Substitutions in an antibody Fv directed at a Pseudomonadota FHA domain-containing protein

Target sequence: MASLSQLVDSVVVTTFEVDKPEVRVGRRADNDIRIDEISVSGHHALIECVANAYLEGTVDYYITDRSSTNGTFVNDLRISDRQRLNSGDRVRIGWNEFRFVDEDESAMEKTAYILD

Starting Fv: VH: EVQLVESGGGLVQPGGSLRLSCAASGFTISYYSTSWVRQAPGKGLEWVATILSTRDETYYLDSVKGRFTISRDSSKNTLYLQMNSLRAEDTAVYYCAPESEYSSSYWGQGTLVTVSS VL: DIQMTQSPSSLSASVGDRVTITCKASQNIENEVAWYQQKPGKAPKTLIYLTSFLHTGVPSRFSGSGSGTDFTLTISSLQPEDFATYFCLQDYDLSETFGQGTKVEIK

Predicted starting complex, target first:
Amino acid sequence: MASLSQLVDSVVVTTFEVDKPEVRVGRRADNDIRIDEISVSGHHALIECVANAYLEGTVDYYITDRSSTNGTFVNDLRISDRQRLNSGDRVRIGWNEFRFVDEDESAMEKTAYILD
Amino acid sequence: EVQLVESGGGLVQPGGSLRLSCAASGFTISYYSTSWVRQAPGKGLEWVATILSTRDETYYLDSVKGRFTISRDSSKNTLYLQMNSLRAEDTAVYYCAPESEYSSSYWGQGTLVTVSS
Amino acid sequence: DIQMTQSPSSLSASVGDRVTITCKASQNIENEVAWYQQKPGKAPKTLIYLTSFLHTGVPSRFSGSGSGTDFTLTISSLQPEDFATYFCLQDYDLSETFGQGTKVEIK
Repeated sequence: MASLSQLVDSVVVTTFEVDKPEVRVGRRADNDIRIDEISVSGHHALIECVANAYLEGTVDYYITDRSSTNGTFVNDLRISDRQRLNSGDRVRIGWNEFRFVDEDESAMEKTAYILD
Repeated sequence: EVQLVESGGGLVQPGGSLRLSCAASGFTISYYSTSWVRQAPGKGLEWVATILSTRDETYYLDSVKGRFTISRDSSKNTLYLQMNSLRAEDTAVYYCAPESEYSSSYWGQGTLVTVSS
Repeated sequence: DIQMTQSPSSLSASVGDRVTITCKASQNIENEVAWYQQKPGKAPKTLIYLTSFLHTGVPSRFSGSGSGTDFTLTISSLQPEDFATYFCLQDYDLSETFGQGTKVEIK
């Protein structure tokens, strides 16, 4: 199970579950994670849950920017391509800060990073 | 295998009612915002209704508001369109279409609704 | 209500031709355009979403471009299987609207 927790001044104000194969993030109401804030594009980003090819029963998480106006950032770096998300990563959607948490963290997670 | 099967179409008199079903297999339909889209014979595509993947918010074409109701039953992996007070202009093939950025083939083959006296 | 004006309504082309189809929105819709292909007697198929993203399994000869009000679908080298009707869709305001369609016929 994974989550994306919104931060305001480093305090969690809202937590969203990442529990679907495709989790849409954006300003419009049809997003799974709706951020009704002007710096966020209507369809801003997509988070994917992908079964791990090497570790049965585990999933990897990826984020893609959907040509947003103000960008999607992972650990302060603007992403241009599909980016793997790791537990503890900071994600920024326009002006909005989040922390990604993957609760299924194991020793095999470190191995998956090396093989990726 | 991923499949969508629309059903429930048929011939109905003006003022009548039908319930269309869209049964999904091979994926979970409630993960996606899903729409009904119709096509009158020889005509283009017309959006009818959408139910969102979150909060079950619904949106309708103005001409069907108050007559049509979109819903889903997650336990049956099925989307529905309840159509009441049917009119001749509702005659069309009705398709259901989940909004997925990675699947181009989730559209079913449609079900024909004919409203005629 | 947002209107989508699609042009041309039909065109004739040969295999190998570059084909361009346009949609014009009645207001700024950012990048909220999708393109669909429909063959006779078949359900529609999604080609492109968010103006320029190819849907899974769509050949790279299809591309989309545009922003704001003016959007374009391009087929760089028409193949026999591309003879079909093409529709654009806006979903900017949840009250979705299709263009009227463009029929691409063999010359």

Binder residues carry H: (heavy chain) or L: (light chain), and unprefixed residues are the target's. Numbering is sequential along each chain. All structures and substitution effects here are inferred by computation, not measured.

The site combines strand residues, including Glu22, Arg24, Leu46 and Glu48, with loops bearing Lys20, Pro21, Arg27 to Asp32, His43 and Arg66. Initially, CDR-H3 lies against the strands, CDR-H1 meets Lys20 and Pro21, and CDR-H2 meets Ala29, Asp30 and Asp32. The light chain reaches Arg27, Arg28, Asp30, His43 and Arg66. The starting Fv is the first lead, and each candidate derives from, and is compared with, the current lead.

1. L:p.Glu30Arg, in CDR-L1, is predicted to weaken binding greatly. The glutamate forms a salt bridge with Arg27, whereas the variant cannot be placed reliably on the target. Setting one positive charge against another is a plausible cause.

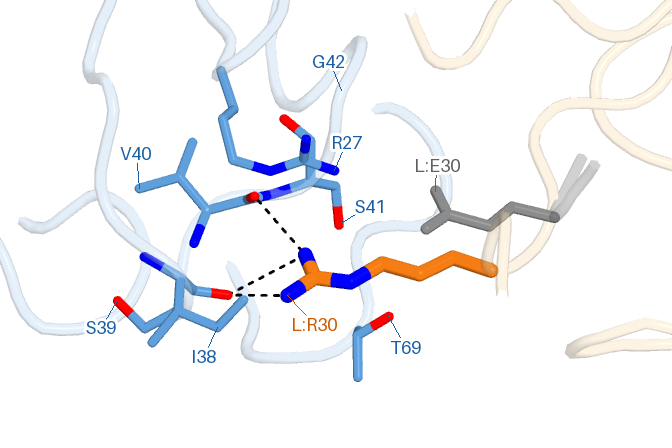
L:p.Glu30Arg near Arg27 and Ile38 to Gly42, with the old side chain gray, the new one orange and target residues blue. In every panel, a dashed line is a polar contact in that particular model; only those that persist from model to model count as bonds in the text.

2. H:p.Ser100His, in CDR-H3, is predicted to leave binding about the same. The serine hydrogen-bonds to Glu22, but the histidine makes no lasting contact, and H:Arg55 loses its bond to the Ala29 backbone. Both bonds seem dispensable here, and the lead stands.

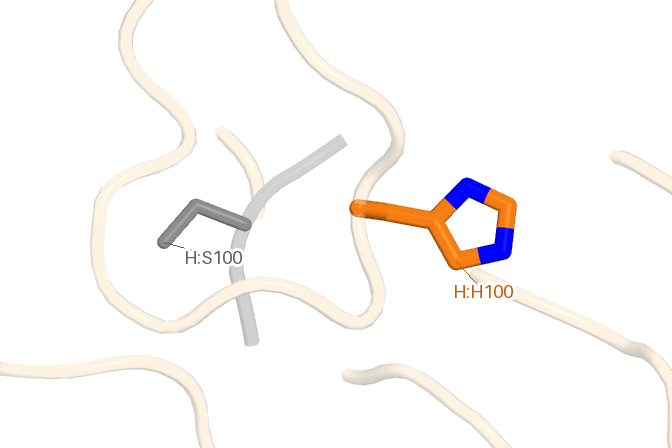
H:p.Ser100His, with the old binder overlaid on the new pose and no target residue close enough to draw.

3. H:p.Ser33Asn, in CDR-H1, is predicted to strengthen binding. Serine only grazes Asp30, while the longer amide hydrogen-bonds to its backbone, probably anchoring that loop. H:Ser53 gains a bond to Lys20 and H:Glu101 one to His43, although H:Thr54 no longer rests against Asp32. This candidate becomes the current lead.

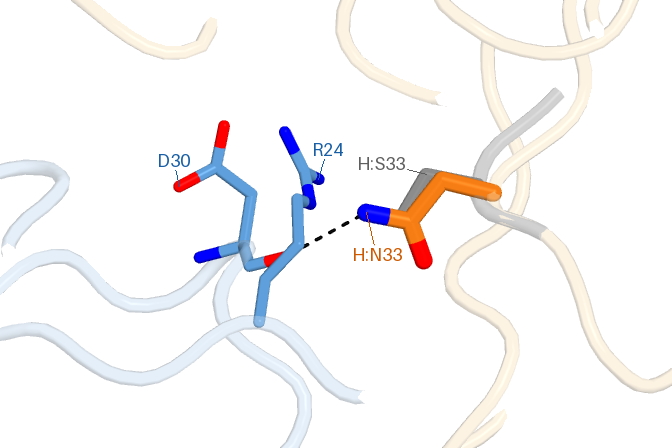
H:p.Ser33Asn with Arg24 and Asp30.

4. L:p.Tyr92Gln/p.Leu94Thr, in CDR-L3, is predicted to be harmless but is not adopted. Glutamine still lies against Arg28 without the tyrosine's hydrogen bonds, and threonine trades the leucine's contact with Asp30 for a glancing one with Ala29. Gains elsewhere, including a salt bridge from L:Glu32 to Arg28, may compensate.

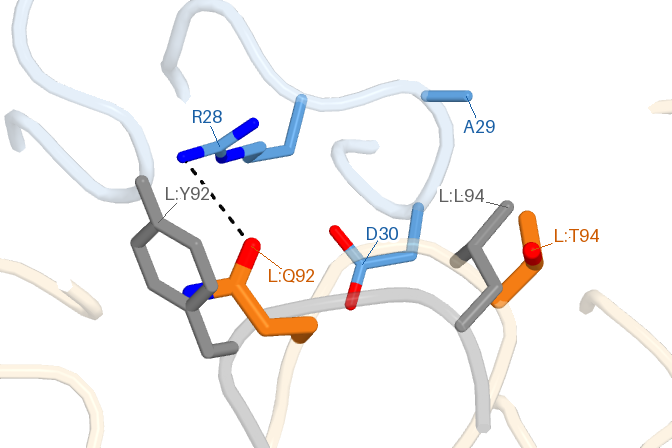
L:p.Tyr92Gln/p.Leu94Thr with Arg28, Ala29 and Asp30.

5. With H:p.Tyr31Asp, in CDR-H1, the Fv is predicted to bind worse. Both side chains lie against Lys20 and Pro21, but CDR-H3 loses its salt bridge to Arg24 and contacts with His43 and Glu22. The cost may therefore arise indirectly, in how this lead sits on the target.

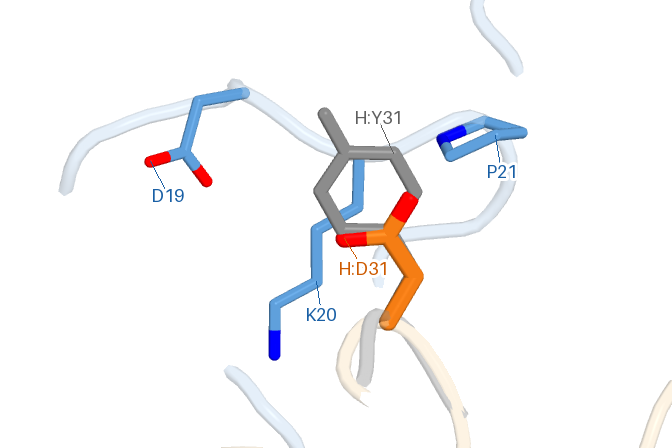
H:p.Tyr31Asp with Asp19, Lys20 and Pro21.

6. For H:p.Tyr102Leu/L:p.Leu50Tyr, the predicted effect is positive. In CDR-H3, the tyrosine lies against Glu22 and Arg24, whereas leucine nestles among Glu22, Leu46 and Glu48, plausibly a good fit for a compact nonpolar group. In CDR-L2, the new ring adds His43 to the existing Arg66 contact. H:Glu101 leaves His43 for Leu46 and a backbone bond to Glu22. Neither substitution can be credited alone, and both enter the current lead.

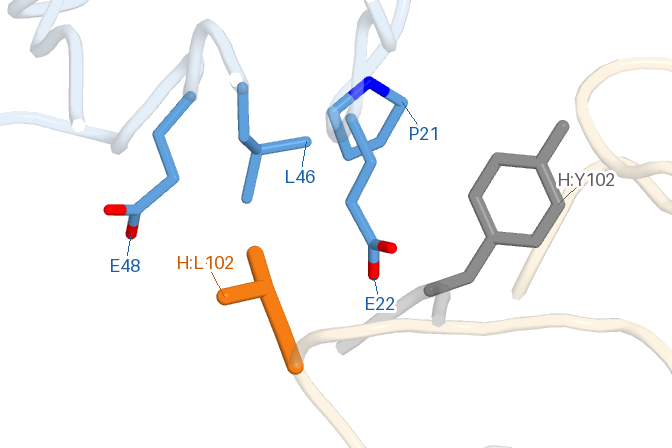
H:p.Tyr102Leu with Pro21, Glu22, Leu46 and Glu48, the old binder overlaid on the new pose.

7. H:p.Glu101Tyr, in CDR-H3, has a neutral predicted effect and is not retained. The salt bridge to Arg66 disappears, but the backbone bond to Glu22 and the contacts with Arg24 and Leu46 persist. These apparently suffice in this lead.

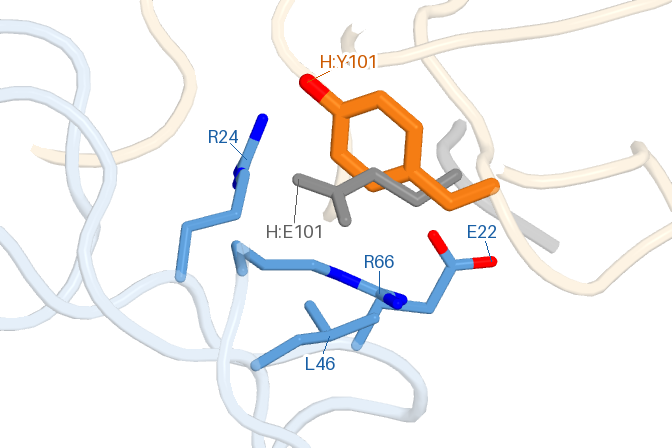
H:p.Glu101Tyr with Glu22, Arg24, Leu46 and Arg66.

8. H:p.Tyr31Gly is predicted to be very harmful. It removes the side chain covering Lys20 and Pro21, and no dependable binding arrangement emerges. Aspartate at least preserves those contacts, so their loss, or the added flexibility of glycine, may explain the larger penalty.

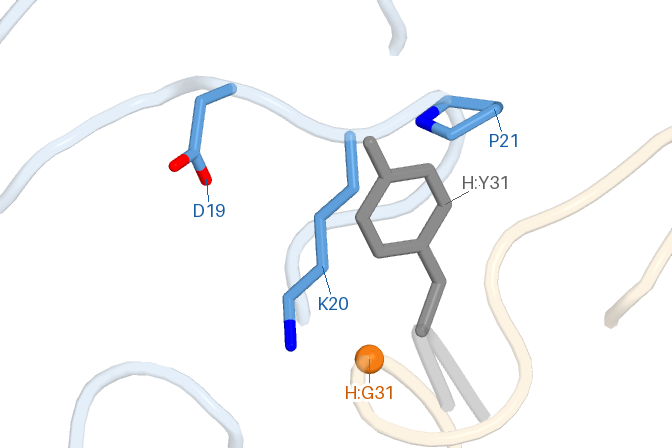
H:p.Tyr31Gly with Asp19, Lys20 and Pro21, the variant overlaid on the earlier design's pose.

9. H:p.Tyr32His, in CDR-H1, is predicted to weaken binding sharply. The tyrosine only brushes Pro21 and Glu22, yet the variant's position on the target becomes uncertain. Such light contacts do not explain the result; the larger ring may support the binder's own loops.

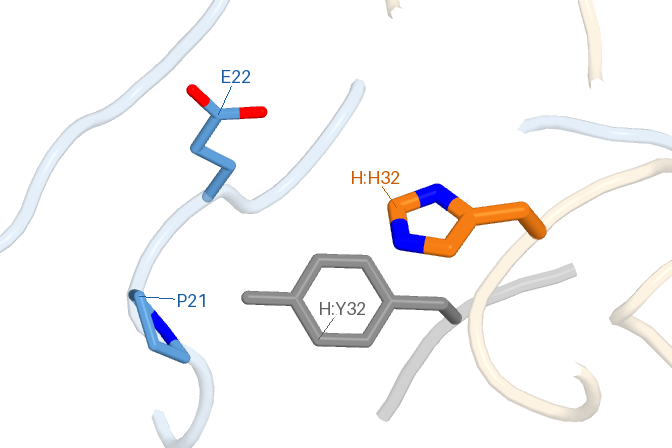
H:p.Tyr32His with Pro21 and Glu22.

10. H:p.Ser104Met, in CDR-H3, is predicted to be helpful. Neither residue contacts the target consistently, but CDR-H2 gains hydrogen bonds from H:Thr54 to Lys20 and from H:Arg55 to the Asn31 backbone. The benefit is presumably indirect, perhaps through loop positioning. Methionine is carried into the current lead.

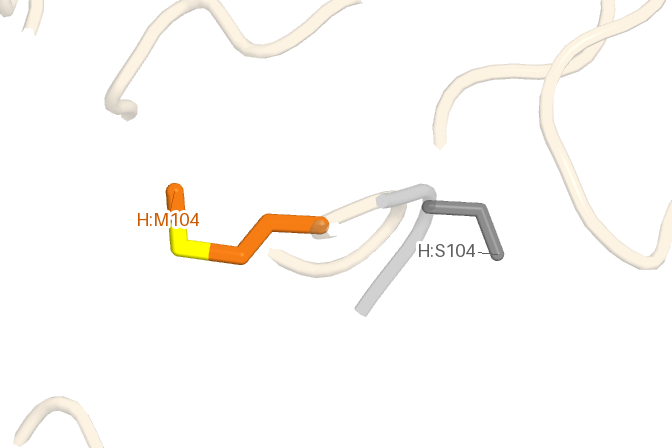
H:p.Ser104Met, with no target residue close enough to draw.

11. The predicted effect of H:p.Glu101Tyr/L:p.Glu32Asp is negative. Tyrosine again gives up the Arg66 salt bridge, while the shorter CDR-L1 acid keeps the hydrogen bond to His43. H:Arg55 loses its bond to Asn31, and new bonds to Arg24 and Arg27 elsewhere evidently do not compensate. The penalty cannot be assigned to either substitution alone.

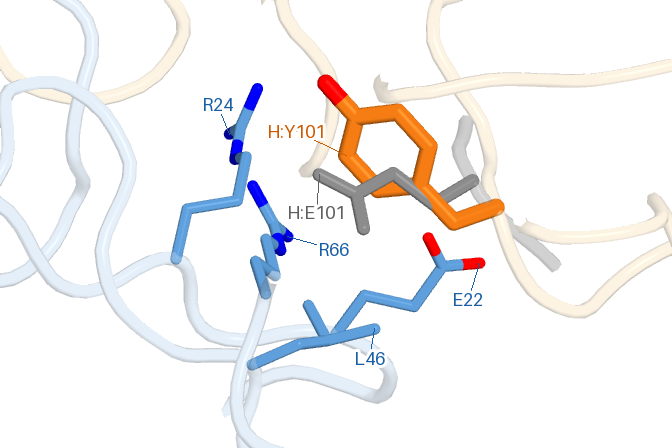
H:p.Glu101Tyr with Glu22, Arg24, Leu46 and Arg66.

12. H:p.Thr54Val/L:p.Ser95Thr is predicted to make little difference, so the lead is unchanged. In CDR-H2, valine lacks the hydroxyl that bonds to Lys20 and Asp32 but still rests against Asp32, suggesting that a similar shape is enough. Neither residue at the CDR-L3 position engages the target steadily.

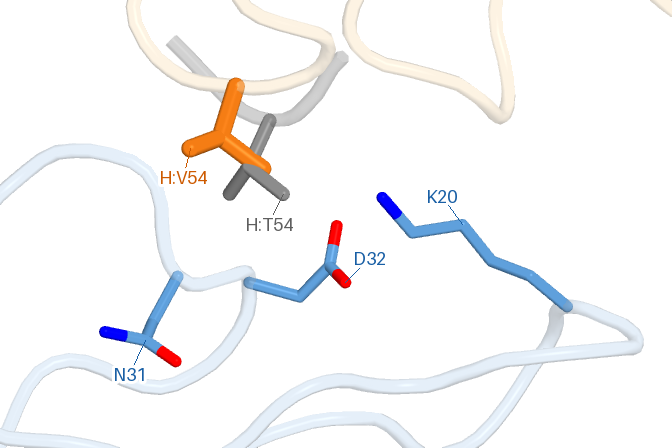
H:p.Thr54Val with Lys20, Asn31 and Asp32.

13. H:p.Tyr31Asp, now applied to the current lead, is predicted to be harmless but is not kept. Contact with Lys20 and Pro21 persists, and only L:Tyr49's packing against Arg66 is lost. CDR-H3 is undisturbed, unlike in candidate 5, so tolerance of aspartate appears to depend on the surrounding sequence.

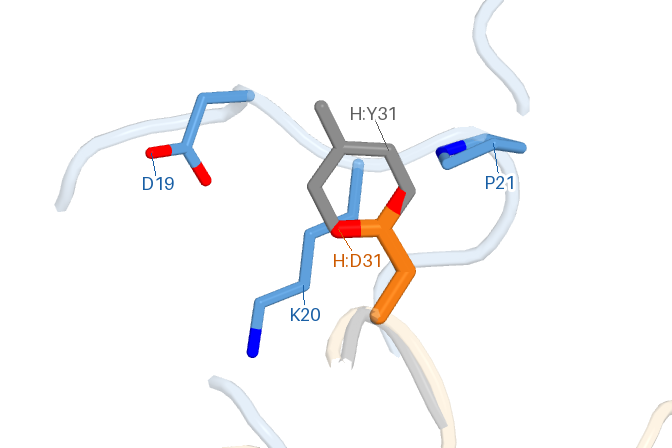
H:p.Tyr31Asp with Asp19, Lys20 and Pro21.

14. H:p.Tyr59Thr, in CDR-H2, leaves predicted binding essentially unchanged and is not adopted. A marginal contact with Ala29 vanishes, and L:Glu30 regains its salt bridge to Arg27. This peripheral ring seems to contribute little.

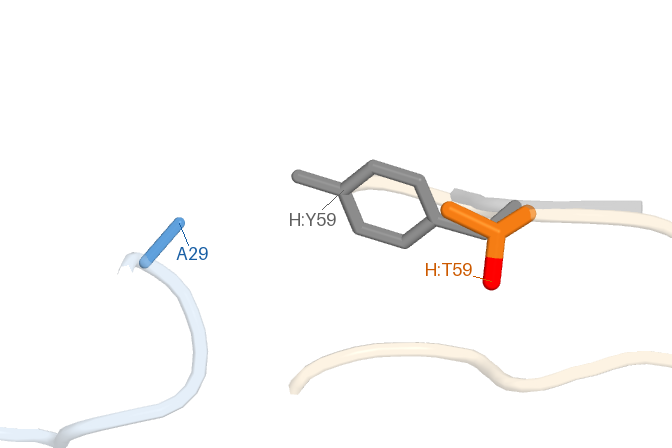
H:p.Tyr59Thr with Ala29.

15. With H:p.Tyr31Asp/p.Glu101Tyr, the Fv is predicted to bind worse. Aspartate stays against Lys20 and Pro21, tyrosine forfeits the Arg66 salt bridge, and H:Asn33 gains contact with Arg24. Each substitution has been tolerated singly, though H:p.Glu101Tyr only in an earlier lead. Small costs may add up, or the salt bridge may now matter more.

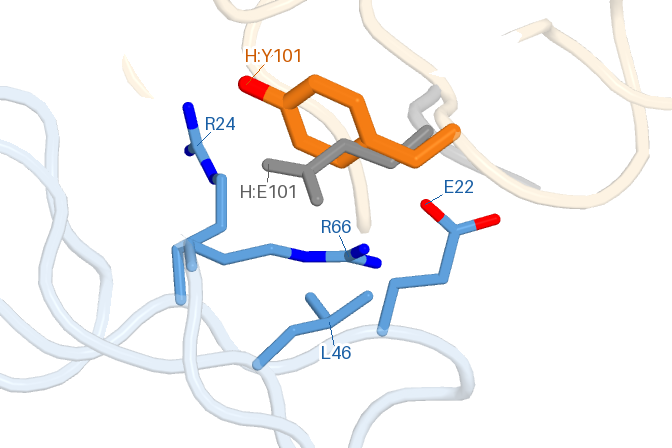
H:p.Glu101Tyr with Glu22, Arg24, Leu46 and Arg66.

16. H:p.Ser100His/p.Leu102Tyr is predicted to weaken binding severely. Histidine keeps the hydrogen bond to Glu22, but tyrosine abandons the leucine's place among Glu22, Leu46 and Glu48 for Arg24, His43 and the Ala45 backbone. H:Glu101 approaches the like-charged Glu22, and L:Tyr49 loses Arg66. Two bulkier residues probably displace CDR-H3, although their separate shares are unknown.

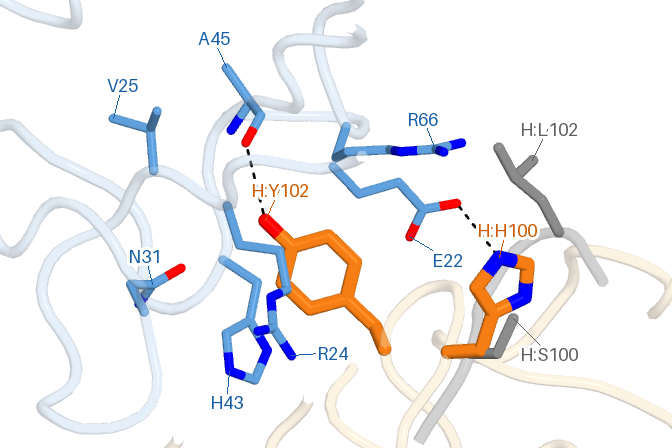
H:p.Ser100His/p.Leu102Tyr with Glu22, Arg24, His43, Ala45 and Arg66, the old binder overlaid on the new pose.

17. H:p.Glu99Ser/p.Ser103Lys, in CDR-H3, has a strongly negative predicted effect. Serine removes an acid near Asp30, but also its salt bridge to Arg24. Lysine replaces a faint Glu22 contact with a salt bridge to Glu48, yet approaches the positive Arg82. H:Ser100 and H:Glu101 lose their bonds to Glu22, suggesting that the paired charge changes pull the loop out of place.

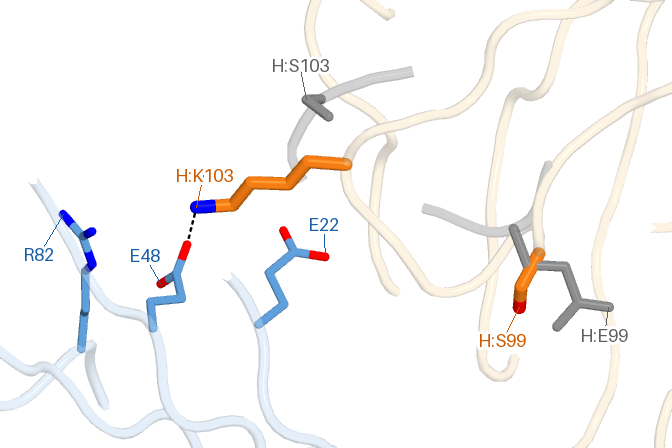
H:p.Glu99Ser/p.Ser103Lys with Glu22, Glu48 and Arg82, the old binder overlaid on the new pose.

The best design is candidate 10, carrying H:p.Ser33Asn/p.Tyr102Leu/p.Ser104Met/L:p.Leu50Tyr. It is predicted to bind far better than the starting Fv, and its modelled interface is of moderate confidence.

Final Fv: VH: EVQLVESGGGLVQPGGSLRLSCAASGFTISYYNTSWVRQAPGKGLEWVATILSTRDETYYLDSVKGRFTISRDSSKNTLYLQMNSLRAEDTAVYYCAPESELSMSYWGQGTLVTVSS VL: DIQMTQSPSSLSASVGDRVTITCKASQNIENEVAWYQQKPGKAPKTLIYYTSFLHTGVPSRFSGSGSGTDFTLTISSLQPEDFATYFCLQDYDLSETFGQGTKVEIK

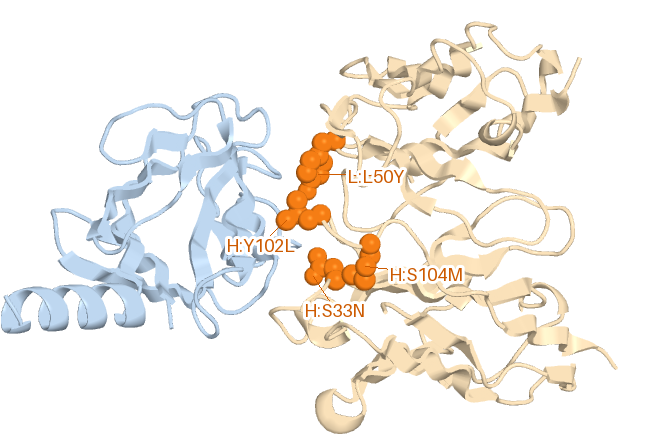
The whole final complex, with the target pale blue, the binder pale orange and side chains that differ from the start as orange spheres.

For this target, the predictions favor a CDR-H3 held against the strands, with backbone bonds to Glu22, an acid at H:99 facing Arg24, and a compact nonpolar residue at H:102 beside Leu46, the last supported only by paired substitutions. Glutamate at H:101, facing Arg66, is the safer choice, and methionine at H:104 appears to help indirectly. Around this core, they favor an amide at H:33 for the Asp30 backbone, tyrosines at H:31 and H:32 by Lys20 to Glu22, aromatic rings at L:49, L:50 and L:53 over His43 and Arg66, and an acid at L:30 near Arg27. Positions H:54, H:59, L:92, L:94 and L:95 tolerate the substitutions tried. The predictions argue against arginine at L:30, glycine at H:31, histidine at H:32, added bulk at H:100 and H:102 together, and the paired charge changes at H:99 and H:103. They also caution against assuming that individually tolerated substitutions stay harmless in combination.